# Fitting a minibinder to a hemerythrin domain

The surface covered by this binder is a group of helices on a hemerythrin domain-containing protein from Neisseriaceae. It mixes aromatic and aliphatic side chains with small alanines, glutamines and charged residues. The binder, an 85-residue minibinder, faces it mainly with its strands.

Target sequence: MKRHPALQDFSREHHTALSLANRIRKQPQADHQADIERHRDELLQHFDAEEQQFLPYWPQLPIALQQRFAAEHAELRRLLAQTPADAAQLAELLTAHVRFEERELFNAIQDLLPPAATS

Starting binder sequence: QKLTITYSEDISEEEKKIIKKLAKEALRILREELPKKKKARLKSKDVTVEAARVEIDGNVYLVLLFFAKDEKGKEIMAFLALRLN

Predicted structure:
Amino acid sequence: MKRHPALQDFSREHHTALSLANRIRKQPQADHQADIERHRDELLQHFDAEEQQFLPYWPQLPIALQQRFAAEHAELRRLLAQTPADAAQLAELLTAHVRFEERELFNAIQDLLPPAATS
Amino acid sequence: QKLTITYSEDISEEEKKIIKKLAKEALRILREELPKKKKARLKSKDVTVEAARVEIDGNVYLVLLFFAKDEKGKEIMAFLALRLN
Repeated sequence: MKRHPALQDFSREHHTALSLANRIRKQPQADHQADIERHRDELLQHFDAEEQQFLPYWPQLPIALQQRFAAEHAELRRLLAQTPADAAQLAELLTAHVRFEERELFNAIQDLLPPAATS
Repeated sequence: QKLTITYSEDISEEEKKIIKKLAKEALRILREELPKKKKARLKSKDVTVEAARVEIDGNVYLVLLFFAKDEKGKEIMAFLALRLN
């Protein structure tokens, strides 16, 4: 299914997030602190942008989606601020969160978005 | 400044006390941080909070969803989660 244009940048950014999580998962005993720090601001900006983009549609989403989105963003922010990093927990939650967004949240939001302008 | 809190049914009276304190403190922090990060200010009235217990991967959270408007009337969403376990 083609992602609505309003969500395409978020889905592209999800590939970068999953790549980080996969690097952590493949070498769980390695020190990932520098890799996580390199991605922290990008991930925080991604969360901020999603919150602002979804705001007009937020009251129309099922409450369970709102609650999970909020809790996972808050927990991810906490994990990203943690020093030293808990890389395993970050990788696990980041992966679960991307799956939640791509499989559930973005589908619900797309049903509320106006049709793409052209075509 | 009006802070209206709605609680889900599974929230205990003890948890409501915690939520009220968190909401007031978080609102103060939000007013401080919003101009720095998003270049906006909360309109001083009519902030609502929807509070719920949420379980994710065995962890239980009190989730607070803040709904407010900035000084230009634009809607602002913010949230806070507190892990209980």

Every structure and binding effect described here is a computed prediction, however plausible, and none has been measured. Each variant is built on, and compared with, the reference, meaning the best design so far. Replacements are always in the binder.

## 1. I76M/F79S/A81I

With I76M/F79S/A81I, all on strand 4, predicted affinity is far lower. In the reference, binder F79 lies against target E51, F69 and A70, while I76 only grazes target L55 and A81 grazes target A71 and A74. The variant cannot be placed reliably. Losing the aromatic ring or crowding position 81 could each be responsible.

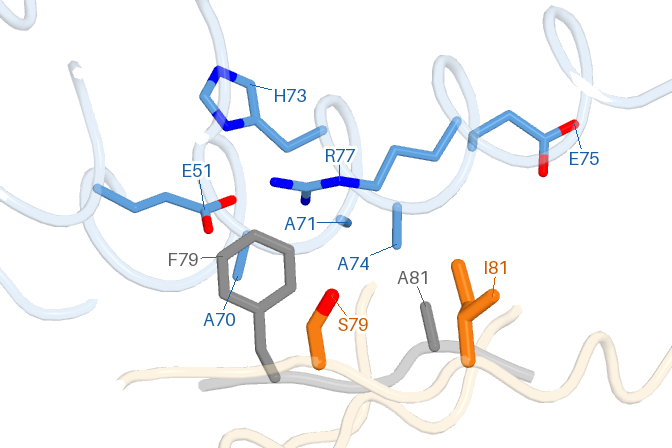
F79S and A81I near target E51, A70, A71 and A74, with old side chains gray, new ones orange and target residues blue. These views use one predicted model apiece and draw its polar contacts as dashes; the text follows the consensus of the predictions, so the two can differ.

## 2. A81R

A81R alone gives a much poorer predicted binder. The alanine only brushes target A71 and A74, and with arginine no dependable complex emerges. Light contact need not mean spare room: a methyl group facing a helix may occupy all the space there is.

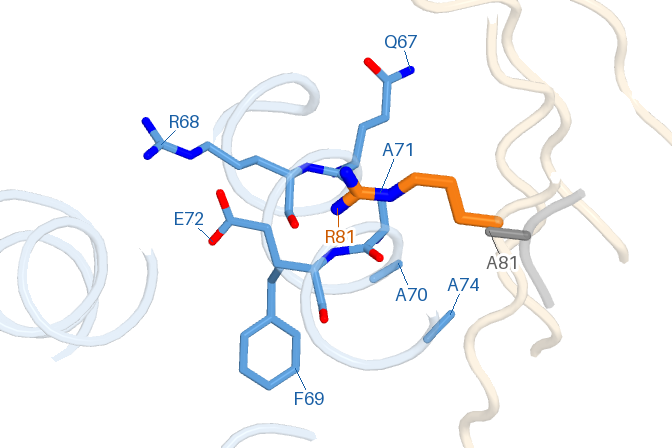
A81R, laid onto the reference pose, near target A70, A71 and A74.

## 3. N59R

Computed binding goes up sharply with N59R, on strand 3. The asparagine has no lasting contact, whereas the arginine forms a salt bridge with target E72, despite the like charge of target R68 nearby. Binder D57 also pairs with R68, and A81 settles against target A71. A long cationic side chain probably suits this edge because it can reach acidic groups that asparagine cannot. This variant becomes the reference.

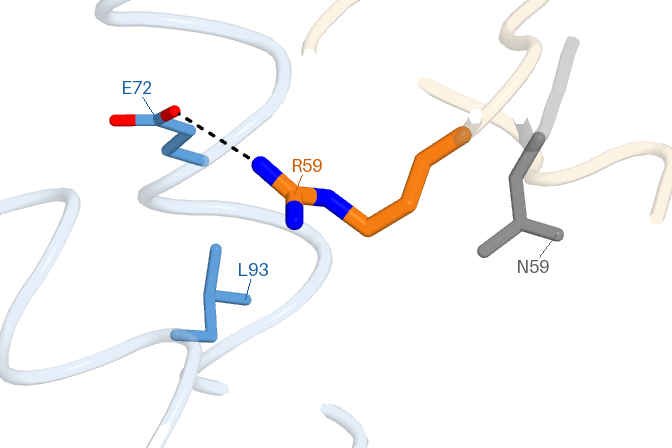
N59R with target E72 and L93.

## 4. L65Y/F79W/R83H

The combination L65Y/F79W/R83H ranks far worse. In the reference, binder L65 touches target I63, F79 rests on target E51, F69, A70 and H73, and R83 has a salt bridge to target E75 and a hydrogen bond to target Q89. The variant's position on the target is uncertain. The larger rings may not fit, and histidine lacks arginine's reach, but these effects cannot be separated.

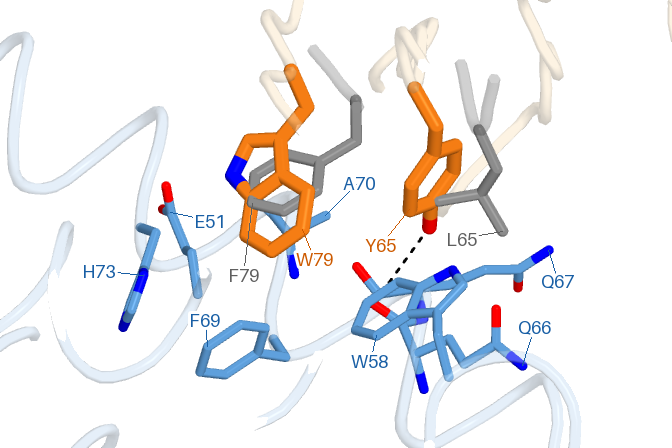
F79W and L65Y near target E51, W58, Q66, F69, A70 and H73.

## 5. A81W

A81W is expected to reduce affinity greatly. The alanine now sits against target A71, and tryptophan leaves no trustworthy binding geometry. Since a charged and an aromatic replacement fare alike, size is the likely problem.

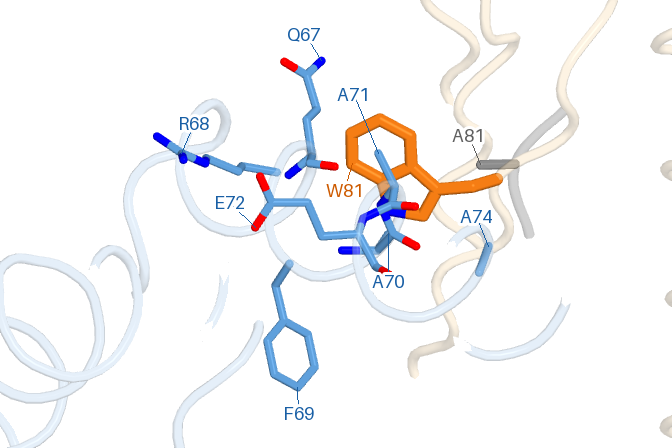
A81W, laid onto the reference pose, near target A70, A71 and A74.

## 6. I76Q

Predicted affinity is essentially unchanged by I76Q. Isoleucine and glutamine both merely skim target L55, so this strand 4 position seems to bury little hydrophobic surface against the target. The reference keeps I76.

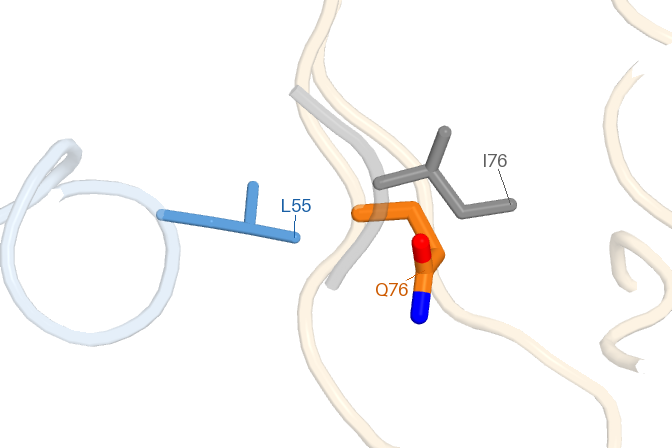
I76Q beside target L55.

## 7. D57Y/M77F/F79H

D57Y/M77F/F79H is a far poorer predicted binder. Binder Y57 gives up the salt bridge to target R68 and lies on target L93 and A96. F77 keeps the methionine's contacts with target L55 and W58 but not E51. H79 hydrogen-bonds to E51 but loses target H73, and binder A81 leaves target A71. Binder R59 gains polar contacts with target E75 and Q89, yet the new interactions evidently do not compensate. No single replacement can be blamed.

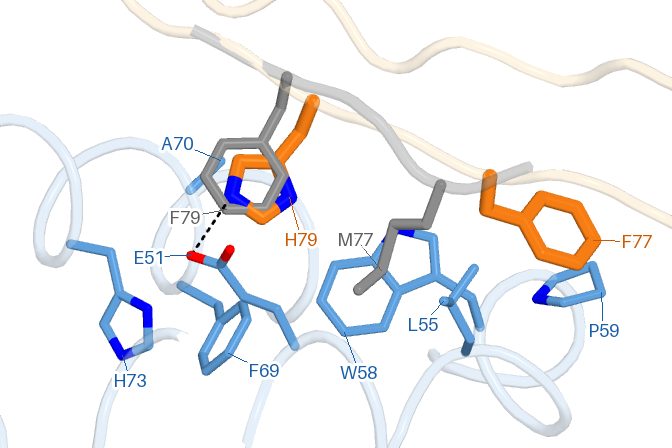
F79H and M77F near target E51, L55, W58, F69 and H73.

## 8. L65M

L65M, on strand 3, is a better predicted binder. Leucine touches target I63, while methionine reaches target W58, Q66 and A70. Binder A52 now meets target Q67 and V63 meets target A70 and A71, although binder R83 loses its salt bridge to target E75. The flexible, unbranched side chain probably lets the sheet lie more snugly on the helices. The reference now carries N59R/L65M.

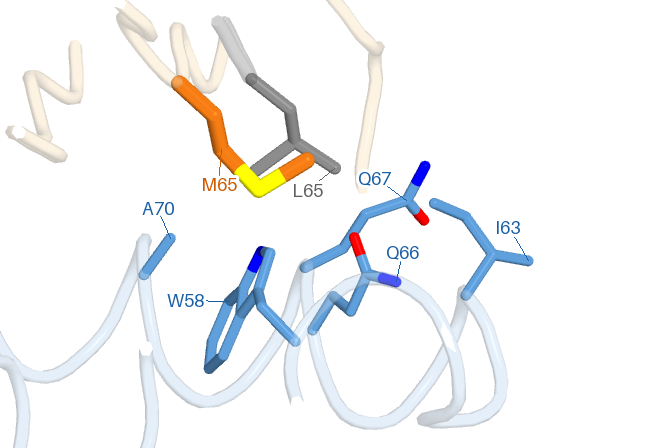
L65M among target W58, I63, Q66 and A70.

## 9. I56V

I56V, on strand 2, ranks about level with the reference. Both side chains lean on target R68, so isoleucine's extra carbon appears dispensable. The replacement is not adopted here.

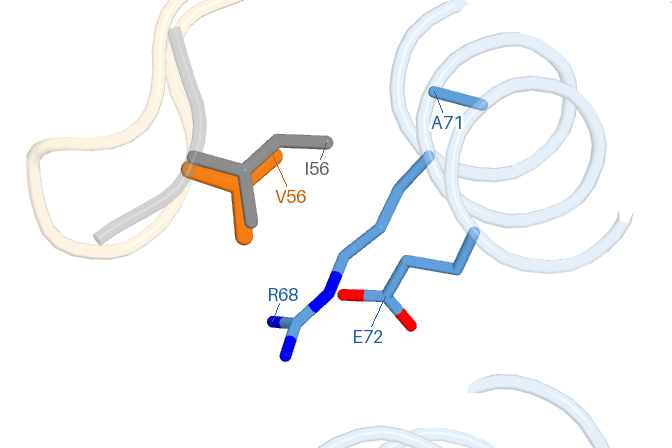
I56V near target R68, A71 and E72.

## 10. R59Y/Y61V/F79W

Computed binding goes down steeply with R59Y/Y61V/F79W. In the current reference, binder R59 only brushes target E92 and L93, Y61 covers target A71 and E75, and F79 touches target E51, W58, F69 and A70. No reliable arrangement is found for the variant. F79W is shared with variant 4, which casts suspicion on it, but removing the arginine's charge or the ring at 61 may matter too.

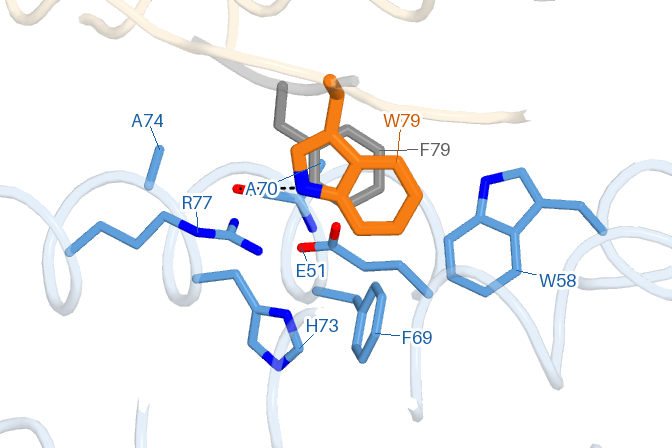
F79W near target E51, W58, F69, A70 and H73.

## 11. E75Q

E75Q makes no real difference to predicted affinity. Binder residue 75 lies against target L55 as either glutamate or glutamine, suggesting that their shared shape matters more than the charge. The reference stays as it is.

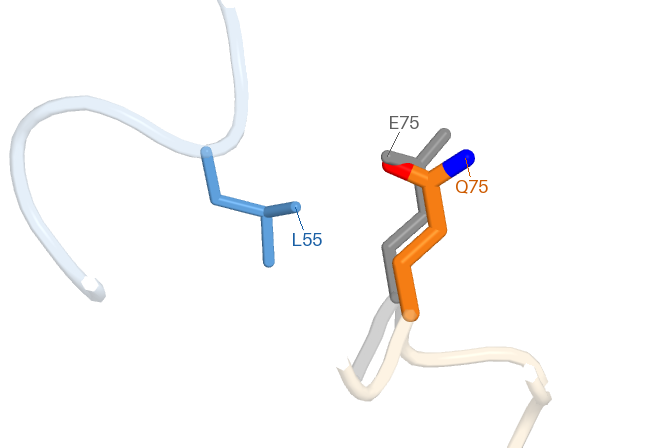
Binder E75Q beside target L55.

## 12. K37R

With K37R, in a loop, computed binding holds steady. The lysine has no persistent partner, while the arginine forms a salt bridge with target D48 and approaches target R77. Repulsion from R77, or the cost of ordering an exposed side chain, may cancel the attraction. K37 is retained.

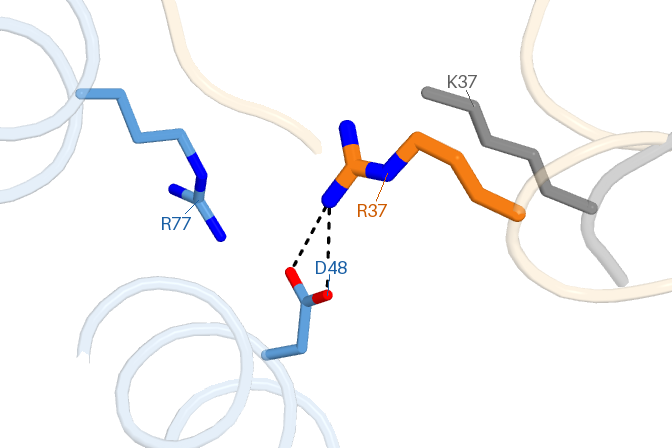
K37R with target D48 and R77.

## 13. E50Q/Y61R/A81R

Predicted affinity is much lower for E50Q/Y61R/A81R. Binder position 50 remains marginal to target I63 and Q66. R61 loses the tyrosine's contact with target A71 and only skims target E75. R81 forms a salt bridge with that glutamate but presses against the like-charged target R78. Binder I56 and D57 lose target R68, and M65 loses target W58. This rearrangement fits the idea that bulk at 81 displaces the sheet, though Y61R may contribute.

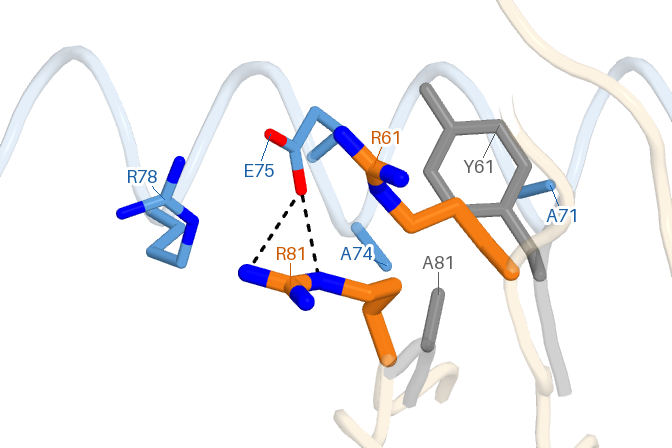
A81R and Y61R near target A71, A74, E75 and R78.

## 14. D57N

D57N is expected to leave affinity much the same. The loop aspartate's salt bridge to target R68 gives way to slight contact with R68 and target A96. Exposed ion pairs compete with water, and this one apparently adds little. The reference keeps D57.

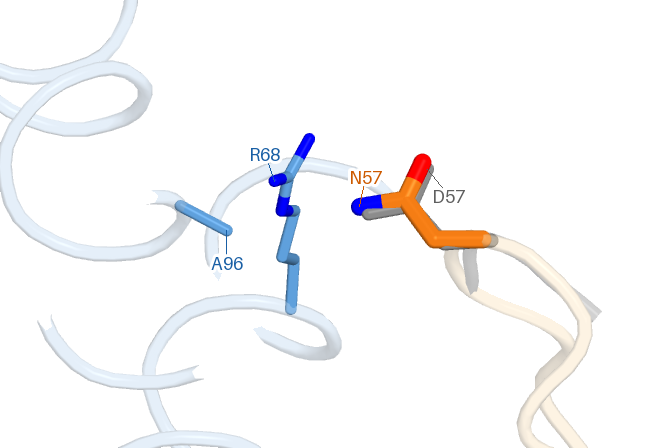
D57N near target R68 and A96.

## 15. V63I/I76V/M77Y

V63I/I76V/M77Y ranks far worse. Binder residue 63 moves from target A70 and A71 to Q67 and A71, and V76 has no stable contact. Y77 keeps target L55 but exchanges E51 and W58 for target P56 and P59. Binder A52 loses target Q67 and M65 loses target A70, while R83 regains its bridge to target E75. Larger side chains at 63 or 77 may be shifting the sheet.

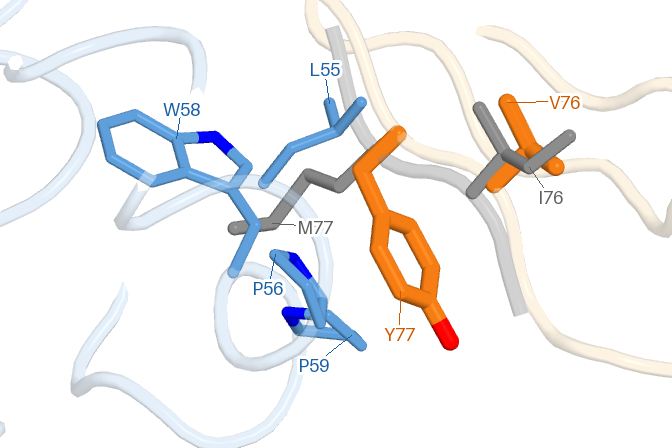
M77Y and I76V near target L55, P56, W58 and P59, with the old binder laid onto the new pose.

## 16. E33K/I56V/E75Q

Computed binding goes up with E33K/I56V/E75Q. On helix 1, binder E33 has no steady partner, whereas K33 forms salt bridges with target D48 and E51, close to the like-charged target R77. Binder V56 and Q75 preserve the contacts with target R68 and L55. Both were neutral alone, so the charge reversal beside an acidic patch is the likeliest cause, although it is not tested separately. All three replacements enter the reference.

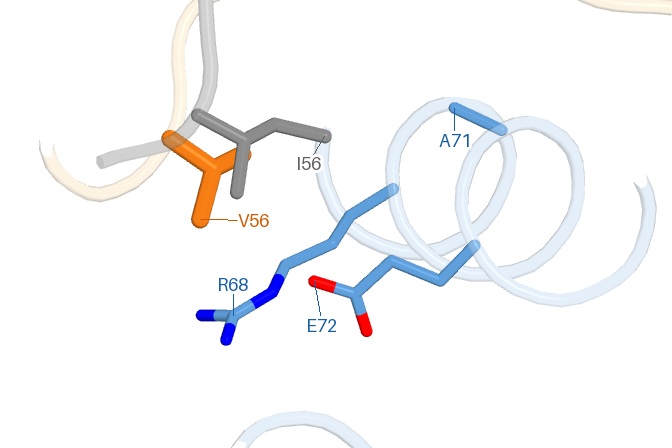
I56V near target R68, A71 and E72.

## 17. M77I

M77I makes a much poorer predicted binder. Methionine lies across target L55 and W58, but isoleucine holds no steady contact, and binder I76 takes over those partners. Binder K33 loses its bridges to target D48 and E51, while R83 regains target E75. Hydrophobicity alone seems insufficient at 77. The long, flexible methionine may fit in a way that a branched side chain, or the rings of variants 7 and 15, cannot. M77 stays.

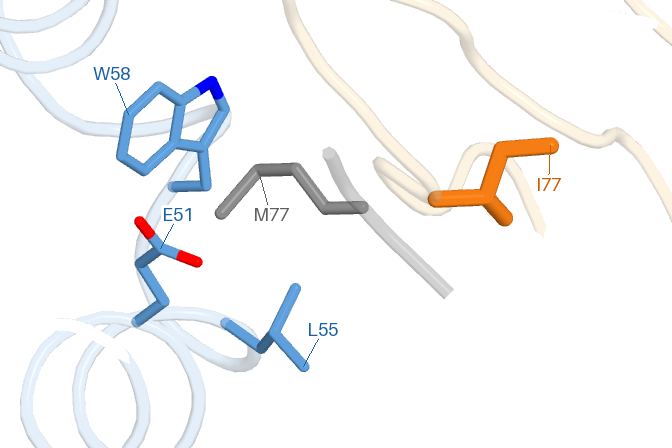
M77I near target E51, L55 and W58.

## What the target asks of a binder

The best design is variant 16, which carries E33K/I56V/N59R/L65M/E75Q. Its predicted affinity is far higher than that of the start, and its interface is modelled with confidence.

Final binder sequence: QKLTITYSEDISEEEKKIIKKLAKEALRILREKLPKKKKARLKSKDVTVEAARVEVDGRVYLVLMFFAKDEKGKQIMAFLALRLN

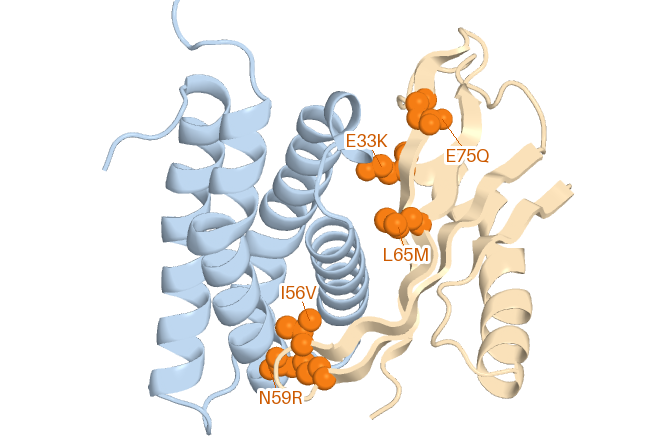
The final complex, with the target pale blue, the binder pale orange and side chains that differ from the start as orange spheres.

The predictions favor a closely fitted hydrophobic centre. Flexible methionines at binder 65 and 77 lie against target W58, joined by binder F67 and F79, and F79 also covers target E51, F69, A70 and H73. Over target A70 and A71, the preferred side chains are compact, valine at binder 63 and alanine at 81, with Y61 alongside. Binder A52, V54 and V56 extend the contact to target Q67 and R68. The evidence for keeping Y61, V63 and F79 comes only from combined replacements, and A52, V54 and F67 are never varied.

At the rim, the predictions favor positive side chains that reach acidic residues: binder R59, which ends up paired with target E92, and probably K33 beside target D48 and E51. Binder positions 37, 56, 57, 75 and 76 tolerate the modest changes tried singly.

They argue against bulk at binder 81, against branching and perhaps rings at 77, and against giving up a snug central fit for a new salt bridge or hydrogen bond.